Notes on a minibinder for a DinB superfamily protein

The most distinctive feature of this site is a single glutamate on a target helix, set among alanines, leucines and arginines, that draws several of the binder's side chains at once. The target is a DinB superfamily protein from Actinomycetes, and the binder is a small helical protein of 81 residues. Structures and outcomes alike are computed, not measured: each change in binding reflects how a structure prediction model rates the interface of that variant. Whether any of these designs really binds is unknown.

Target sequence: MAGFTTVEQPAAGGSGTAHGIAGGLAWRPMERWGADLYGDPCRDCGFAWPRDPGAAVRRVEELPARFSDLLAGRDGRERHPELAWNPAGYVSHVTDNLRAWAERLAGARLAGAVAVTGYDQDLLARARRYNDIAPAAALWSLEGAVHAWARCVPAAIEEQVVLRHDTRGPQRAEDVARNNAHDGVHHLWDVRRILAHTDGHPRP
Starting design: MEKIVTLTKEELLELLRTTMEDAYGFDYALNNNKMTKEEFKKYYKAKQEYQKLFYKAKKNGGKMSEKDYEKLKEIREALRK

Modelled complex:
Amino acid sequence: MAGFTTVEQPAAGGSGTAHGIAGGLAWRPMERWGADLYGDPCRDCGFAWPRDPGAAVRRVEELPARFSDLLAGRDGRERHPELAWNPAGYVSHVTDNLRAWAERLAGARLAGAVAVTGYDQDLLARARRYNDIAPAAALWSLEGAVHAWARCVPAAIEEQVVLRHDTRGPQRAEDVARNNAHDGVHHLWDVRRILAHTDGHPRP
Amino acid sequence: MEKIVTLTKEELLELLRTTMEDAYGFDYALNNNKMTKEEFKKYYKAKQEYQKLFYKAKKNGGKMSEKDYEKLKEIREALRK
Repeated sequence: MAGFTTVEQPAAGGSGTAHGIAGGLAWRPMERWGADLYGDPCRDCGFAWPRDPGAAVRRVEELPARFSDLLAGRDGRERHPELAWNPAGYVSHVTDNLRAWAERLAGARLAGAVAVTGYDQDLLARARRYNDIAPAAALWSLEGAVHAWARCVPAAIEEQVVLRHDTRGPQRAEDVARNNAHDGVHHLWDVRRILAHTDGHPRP
Repeated sequence: MEKIVTLTKEELLELLRTTMEDAYGFDYALNNNKMTKEEFKKYYKAKQEYQKLFYKAKKNGGKMSEKDYEKLKEIREALRK
């Protein structure tokens, strides 16, 4: 079984507060997220969790250029034996995660729909065939997702929108932005690991 | 006694794929101002219901009532225009 290192929805400030429902589900622990889960800075990718949510927004806005630069001159289909996806697959994951969270925040703002549940990222990756997506198409899709994200998430931050996540508890829009920035930077780190492995193990 | 439909793994993957690749989605609506706020509300609530039905079936090994399956198909058609 390949280890999936996907970081979809970390959020800062998750204290692990359990939030039970009557009827025997009260023992389910609250999932850790954000800096409580990954450290500050993140122990793996070094992401420093910004206090200013505007800085988080700028980090998200930078992602298309950073992934494009990292993959310039690359096949985009390289594999690391410990990682589930190729570089284009990780770009596609970041894309889908940004779309999901932007849509959730817009849903709360525009439709009053504050309750959200997690999605199965590994199932989605299989359904969308991440490892088969052309890198140029993945990068193009990321650019679109970031543009859509940037048009709605800052407004949700300003309005102090709070989502109700079923396993993580309250998720402030500013923490969503921090987590989305981390997800992107963390997967830049994963892609660097794939490329370093490939450079160390040339293939015919 | 409600009839049960059992979806294959491939049918589940296809249903999930179409909800995420639909150009009708959030990116298209907000980037192009193609939806009014009221149209977005309707879209988003339908999408949430679709996802709820989908993950219920996935949790139950692809099994869902015929009524739920027909509802899921109705929503899928509505989301695609």

The glutamate is the target's E103. In the starting model, the binder's F26, Y43, Y44 and K47 all reach it, with K47 forming a salt bridge. Two of the binder's helices do the work. On helix 1, L13, L16 and M20 cover a greasy patch around the target's L123, L124 and A127, while D27 pairs with the target's R99. On helix 2, F40 and Y44 lie along A106, G107 and L110, and K58 forms a salt bridge with D120. In each round, mutations are made to the best design so far, and the result is compared with it. Try to guess each outcome before reading on.

Round 1. The mutations are L16F, K45H and F54I. L16, on helix 1, touches the target's L123, L124 and A127; F54, on helix 2, touches L123; K45, also on helix 2, only grazes A111. Together they are expected to hurt, so the starting design remains the best design so far. F16 keeps the two leucines but loses A127, and I54 has no steady partner. H45 still makes only slight contact. The smaller side chain at 54 probably reaches less of L123, though the three effects can't be separated.

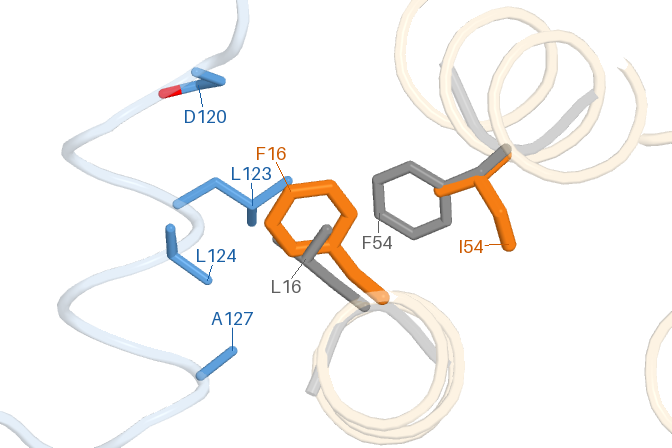
Close-up of L16F and F54I, with the old side chains in gray, the new ones in orange, and the target's D120, L123, L124 and A127 in blue. Only one of the repeated predictions is pictured each time, with dashes for its possible hydrogen bonds; some don't hold up in repeat predictions, and the text doesn't count them.

Round 2. The mutations are K52R, K59R and K71R, the first two on helix 2 and the third on helix 3. None of the three lysines has a steady contact with the target, and each swap keeps the positive charge. Predicted binding is stronger, and all three mutations are carried forward. The arginines make no steady contact either. Elsewhere, D27 now touches the target's G144 and Y43 rests against E103, but the contacts don't explain how distant swaps would bring this about.

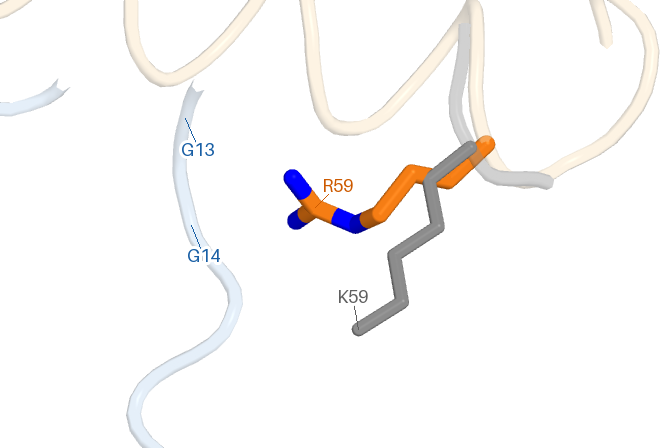
Close-up of K59R, with the target's G13 and G14.

Round 3. The mutation is R17F. R17, on helix 1, lies against the target's A127, with its positive charge near that of R129. The swap removes that charge and brings in an aromatic ring. It is predicted to be harmful, and R17 stays. F17 makes only slight contact with R128, and on the same helix L30 loses A148 while N31 loses a hydrogen bond to the backbone of G144. Perhaps the ring is a poor substitute for arginine's long, flexible chain here.

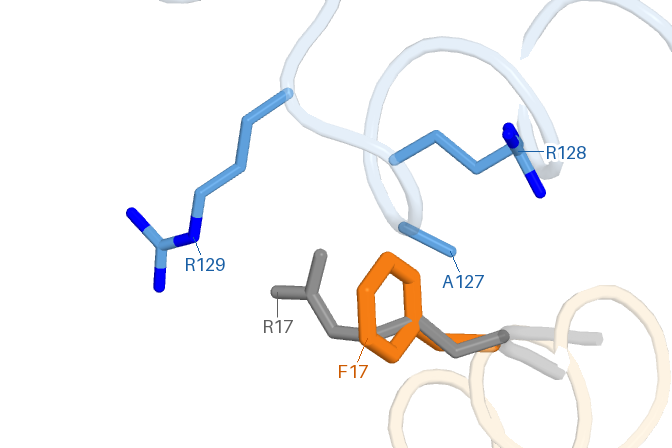
Close-up of R17F, with the target's A127, R128 and R129.

Round 4. The mutations are E21K and F54I. E21, on helix 1, lightly touches the target's R128, while F54 covers L123 from helix 2. The pair is expected to hurt badly, and neither mutation is kept. Neither new residue holds a steady contact, and Y55 loses its hydrogen bond to the backbone of D120. A lysine near R128 puts like charges together, which may contribute, but the round doesn't show which mutation matters more.

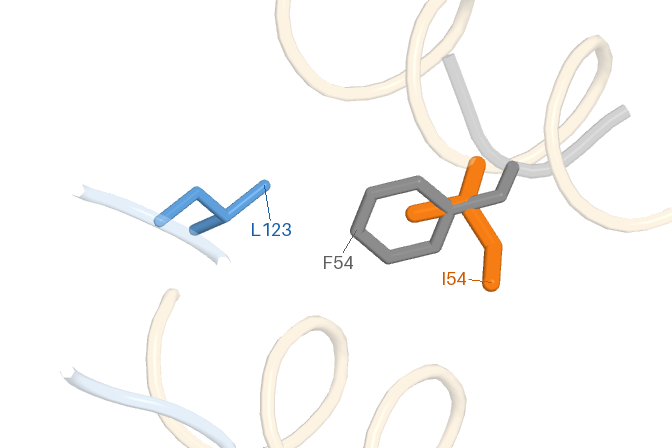
Close-up of F54I, with the target's L123.

Round 5. The mutation is Y44I. Y44, on helix 2, spreads over the target's E103, R104, G107 and A113. Isoleucine is greasy too, but smaller and without a ring. Predicted binding is weaker, and Y44 stays. I44 still meets E103 and G107 but gives up R104 and A113. The likely reason is size: the smaller side chain covers less of the surface.

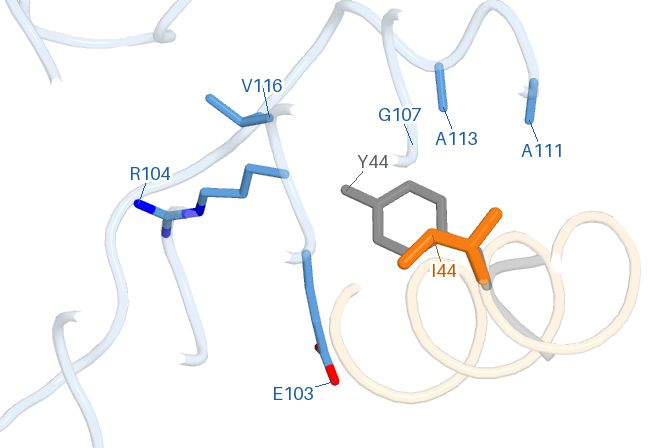
Close-up of Y44I, with the target's E103, R104, G107, A111, A113 and V116.

Round 6. The mutations are F26Q and N31L, both on helix 1. F26 rests against the target's E103; N31 touches H147 and A148 and hydrogen-bonds to the backbone of G144 and A148. The pair is predicted to be harmful, so the best design so far is unchanged. The whole binder shifts in the model. Q26 finds no steady partner, while L31 meets A148 and C152. D27 loses A148 and comes close to E103, where two negative charges should repel. That may be part of the cost, but the two mutations can't be told apart.

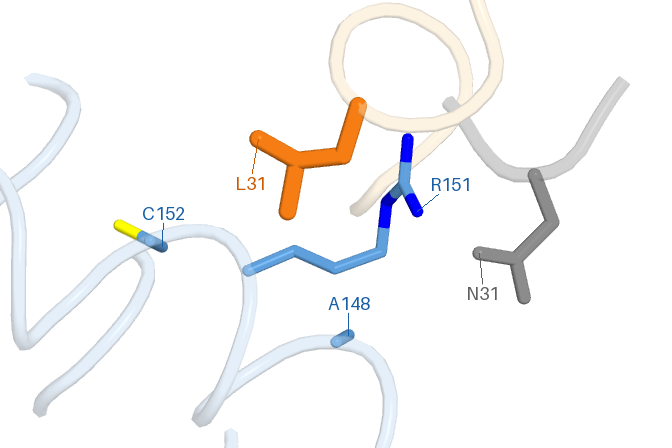
Close-up of N31L, with the old binder laid onto the new pose and the target's A148, R151 and C152.

Round 7. The mutation is Q48R. Q48, on helix 2, makes light contact with the target's A113 and A115. Arginine is longer and adds a positive charge. The change is expected to hurt, and Q48 stays. Yet R48 does form a hydrogen bond to the backbone of A115, while Y55 loses its contact with D120. One gained bond and one lost contact leave the result largely unexplained.

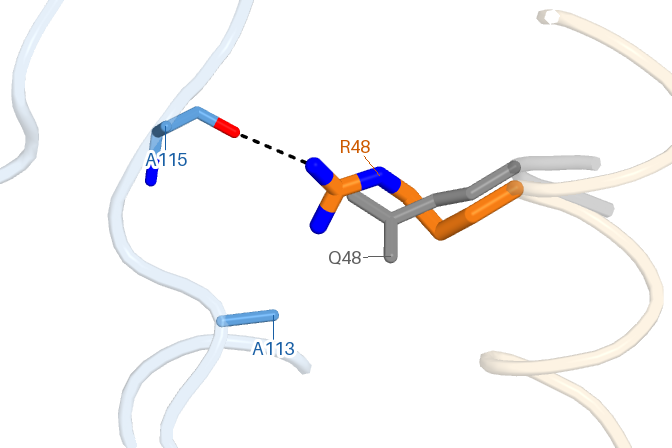
Close-up of Q48R, with the target's A113 and A115.

Round 8. The mutations are L13V, R17E and K58N. On helix 1, L13 covers the target's L123, R126 and A127, and R17 lies against A127 near R129. On helix 2, K58 holds a salt bridge with D120 and touches L123. Predicted binding is much weaker, and none of the three is kept. The model no longer settles on a reliable arrangement, so there are no new contacts to read. Asparagine can't replace lysine's charge beside D120, which may be one cause among several.

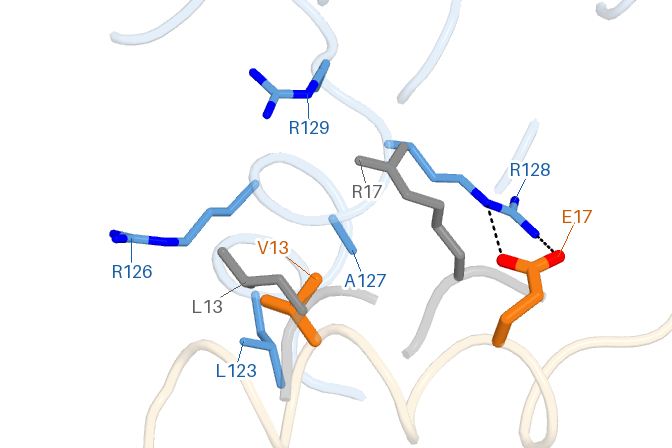
Close-up of L13V and R17E, with the target's L123, R126, A127, R128 and R129.

Round 9. The mutations are A23T, on helix 1, and K45I, on helix 2. Neither A23 nor K45 has a steady contact with the target. Together they are predicted to be helpful, and both are carried forward. T23 now touches the target's E103 and hydrogen-bonds to it, while I45 still meets nothing on the target. Y24 gains a hydrogen bond to D96, although L30 gives up its contacts with A148 and R151. Threonine's polar group suits a glutamate, which probably helps, but K45I was never tried apart from it.

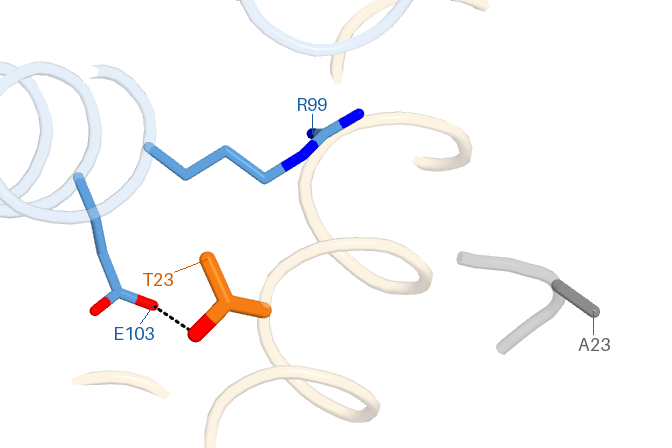
Close-up of A23T, with the old binder laid onto the new pose and the target's R99 and E103.

Round 10. The mutations are Y24F and Q51N. Y24, on helix 1, hydrogen-bonds to the target's D96 and R128 and rests against R99; Q51, on helix 2, just brushes A2. Predicted binding is weaker, and the design from round 9 remains the best design so far. Neither new residue has a steady contact. Phenylalanine keeps the ring but lacks the hydroxyl, so losing those hydrogen bonds is a likely reason, with Q51N's share unknown.

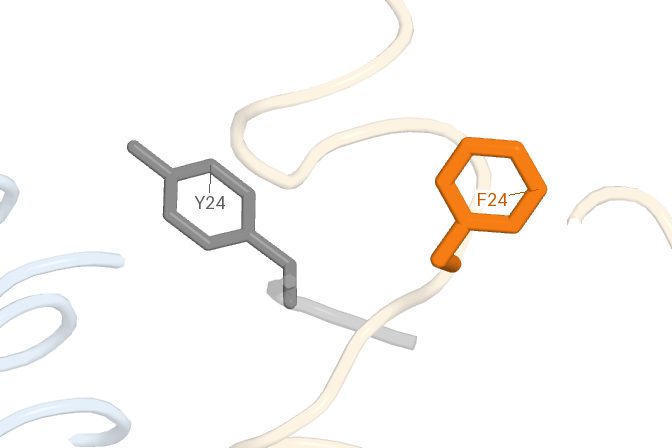
Close-up of Y24F, with the old binder laid onto the new pose and no target residue close enough to be drawn.

Round 11. The mutations are L13V, K41E and Y44Q. L13 covers the target's L123, R126 and A127 from helix 1. On helix 2, K41 touches A111, and Y44 meets E103, G107 and A113. The trio is expected to hurt badly, and it is dropped. Again the model gives no arrangement that can be trusted, so the contacts can't assign blame. Two of the swaps do trade a larger greasy or aromatic side chain for something smaller or more polar, which may weaken the fit.

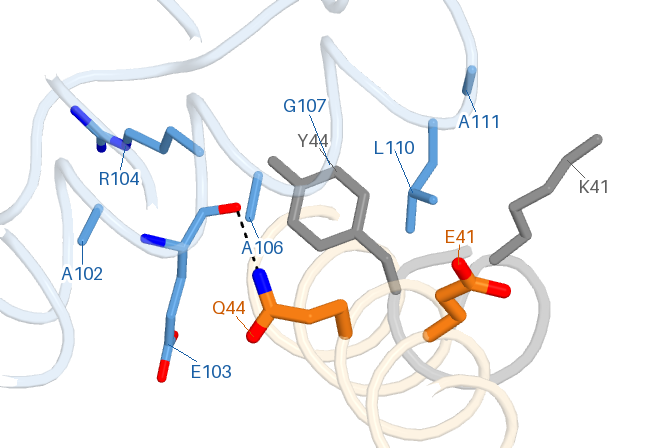
Close-up of Y44Q and K41E, with the target's A102, E103, R104, A106, G107, L110 and A111.

Round 12. The mutation is K58V. K58, on helix 2, pairs with the target's D120 and also touches L123. Valine can offer grease but no charge. It is predicted to be harmful, and K58 stays. V58 still meets L123, but the salt bridge is gone. Since the greasy contact survives, the lost charge pairing is the likelier reason.

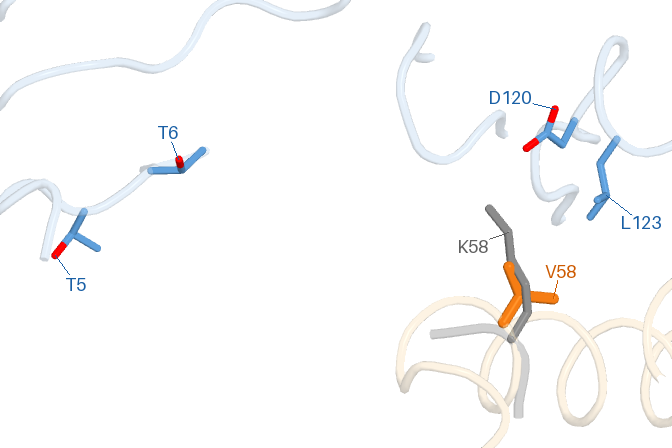
Close-up of K58V, with the target's T5, T6, D120 and L123.

Round 13. The mutation is R59W. R59, on helix 2, only skims the target's F4, and tryptophan would replace its charge with a large ring. The change is expected to hurt, and R59 stays. W59 finds no steady partner. On helix 1, Y24 loses its hydrogen bond to D96 even as D27 gains contact with R99. The contacts don't say why a swap at 59 would be felt there.

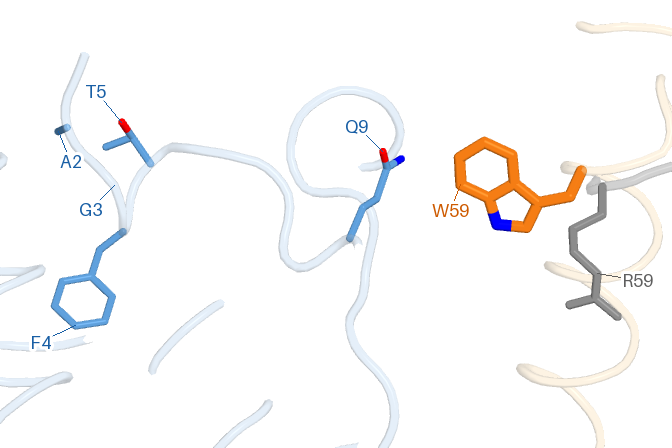
Close-up of R59W, with the target's A2, G3, F4, T5 and Q9.

Round 14. The mutation is K47E. K47, on helix 2, forms a salt bridge with the target's E103. The swap reverses the charge. Predicted binding is weaker, and K47 stays. E47 has no steady contact, and Y24 loses its hydrogen bond to R128. The likely reason is simple: two glutamates repel where lysine and glutamate attract.

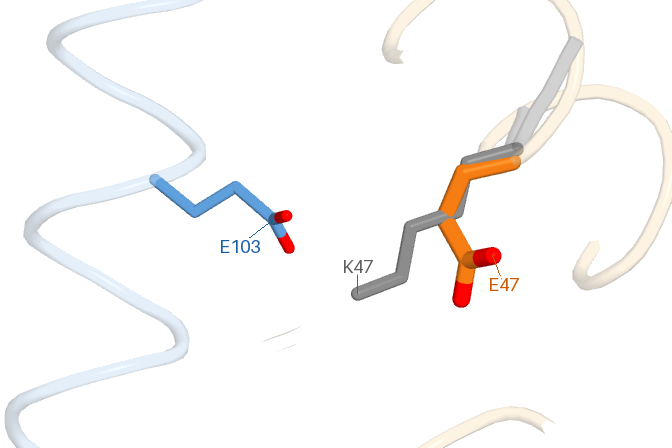
Close-up of K47E, with the target's E103.

Round 15. The mutations are M20K, R52I and K58L. M20, on helix 1, touches the target's D96, L124 and R128. On helix 2, R52 grazes M1, and K58 pairs with D120 and touches L123. Together they are predicted to be very harmful, and none is kept. The binder shifts, K20 and I52 have no steady contacts, and L58 keeps only L123. As with valine in round 12, a greasy residue at 58 loses the salt bridge, though here it is only one of three changes.

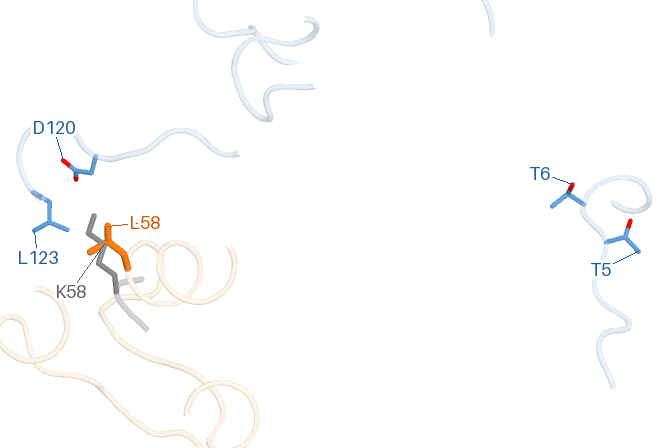
Close-up of K58L, with the target's T5, T6, D120 and L123.

Round 16. The mutation is L53F. L53, on helix 2, has no steady contact with the target, and phenylalanine is larger. Predicted binding is much weaker, and L53 stays. F53 touches nothing on the target either, but on helix 1, L13 loses R126 and R17 loses R128. The bulkier ring may disturb the binder itself, but the contacts can't confirm it.

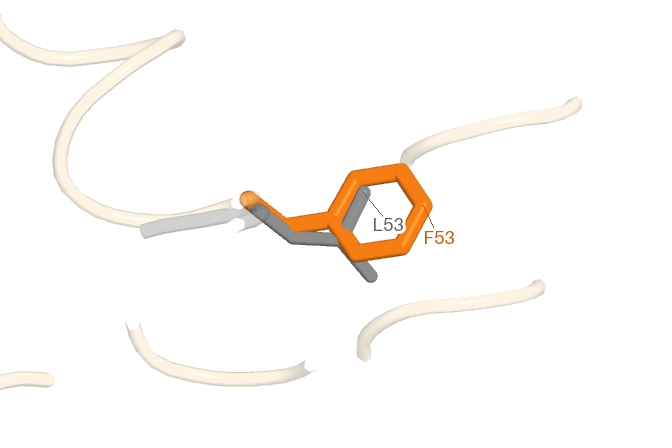
Close-up of L53F, with no target residue close enough to be drawn.

Round 17. The mutation is D27M. D27, on helix 1, forms a salt bridge with the target's R99 and touches A148. Methionine gives up the charge for a longer, greasy side chain. It is expected to help greatly, and it is carried forward. M27 leaves R99 and A148 and settles against A102, E103 and A106. The likely gain is greasy contact with the two alanines, apparently worth more than the lost salt bridge.

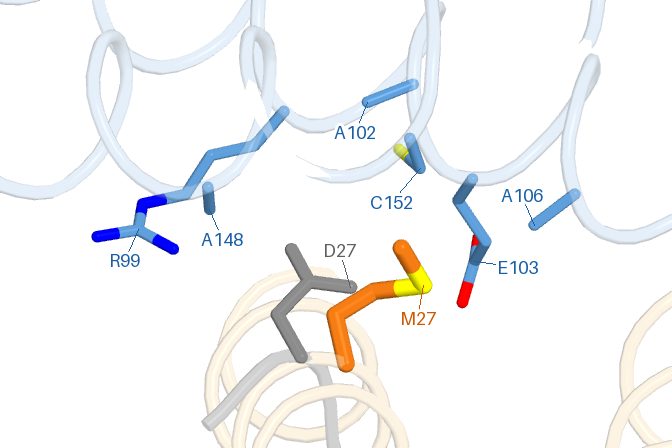
Close-up of D27M, with the target's R99, A102, E103, A106, A148 and C152.

The overall best is the design from round 17. It carries K52R, K59R, K71R, A23T, K45I and D27M, and its predicted binding is far stronger than that of the starting design.

Final design: MEKIVTLTKEELLELLRTTMEDTYGFMYALNNNKMTKEEFKKYYIAKQEYQRLFYKAKRNGGKMSEKDYERLKEIREALRK

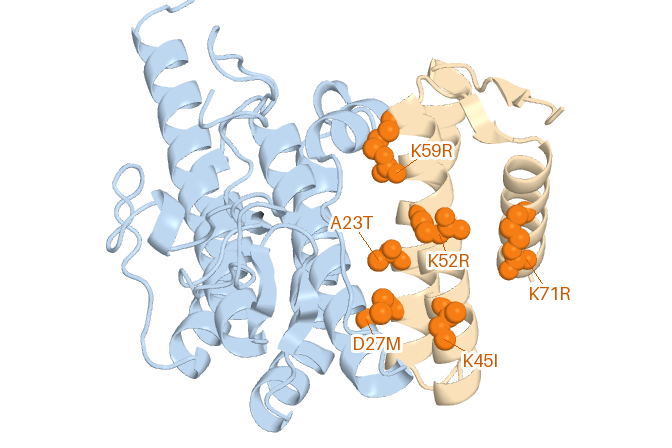
The whole final complex, with the target in pale blue, the binder in pale orange, and the side chains that differ from the start as orange spheres.

What does this target want from a binder? The predictions favor matching charge around E103 and D120 and greasy cover between them. Lysine at 47 suits E103 and lysine at 58 suits D120; glutamate at 47 and valine at 58 each do worse alone. Threonine at 23 adds a polar contact to E103, though it was tested only alongside K45I. Methionine at 27, tested alone, is the clearest gain, and it favors a long greasy side chain beside A102 and A106.

Position 44 favors a broad aromatic side chain, since isoleucine alone does worse. Tyrosine at 24 appears to need its hydroxyl, and leucine at 13, methionine at 20 and phenylalanine at 54 seem best kept, but their replacements were tried only in company. Arginine at 17 and glutamine at 48 are also favored over the single swaps tried, for less obvious reasons.

The predictions advise against placing a negative charge at 47 or giving up the positive one at 58. They also urge care away from the interface: L53F does great predicted harm without touching the target, while three lysine-to-arginine swaps together help without a steady contact of their own.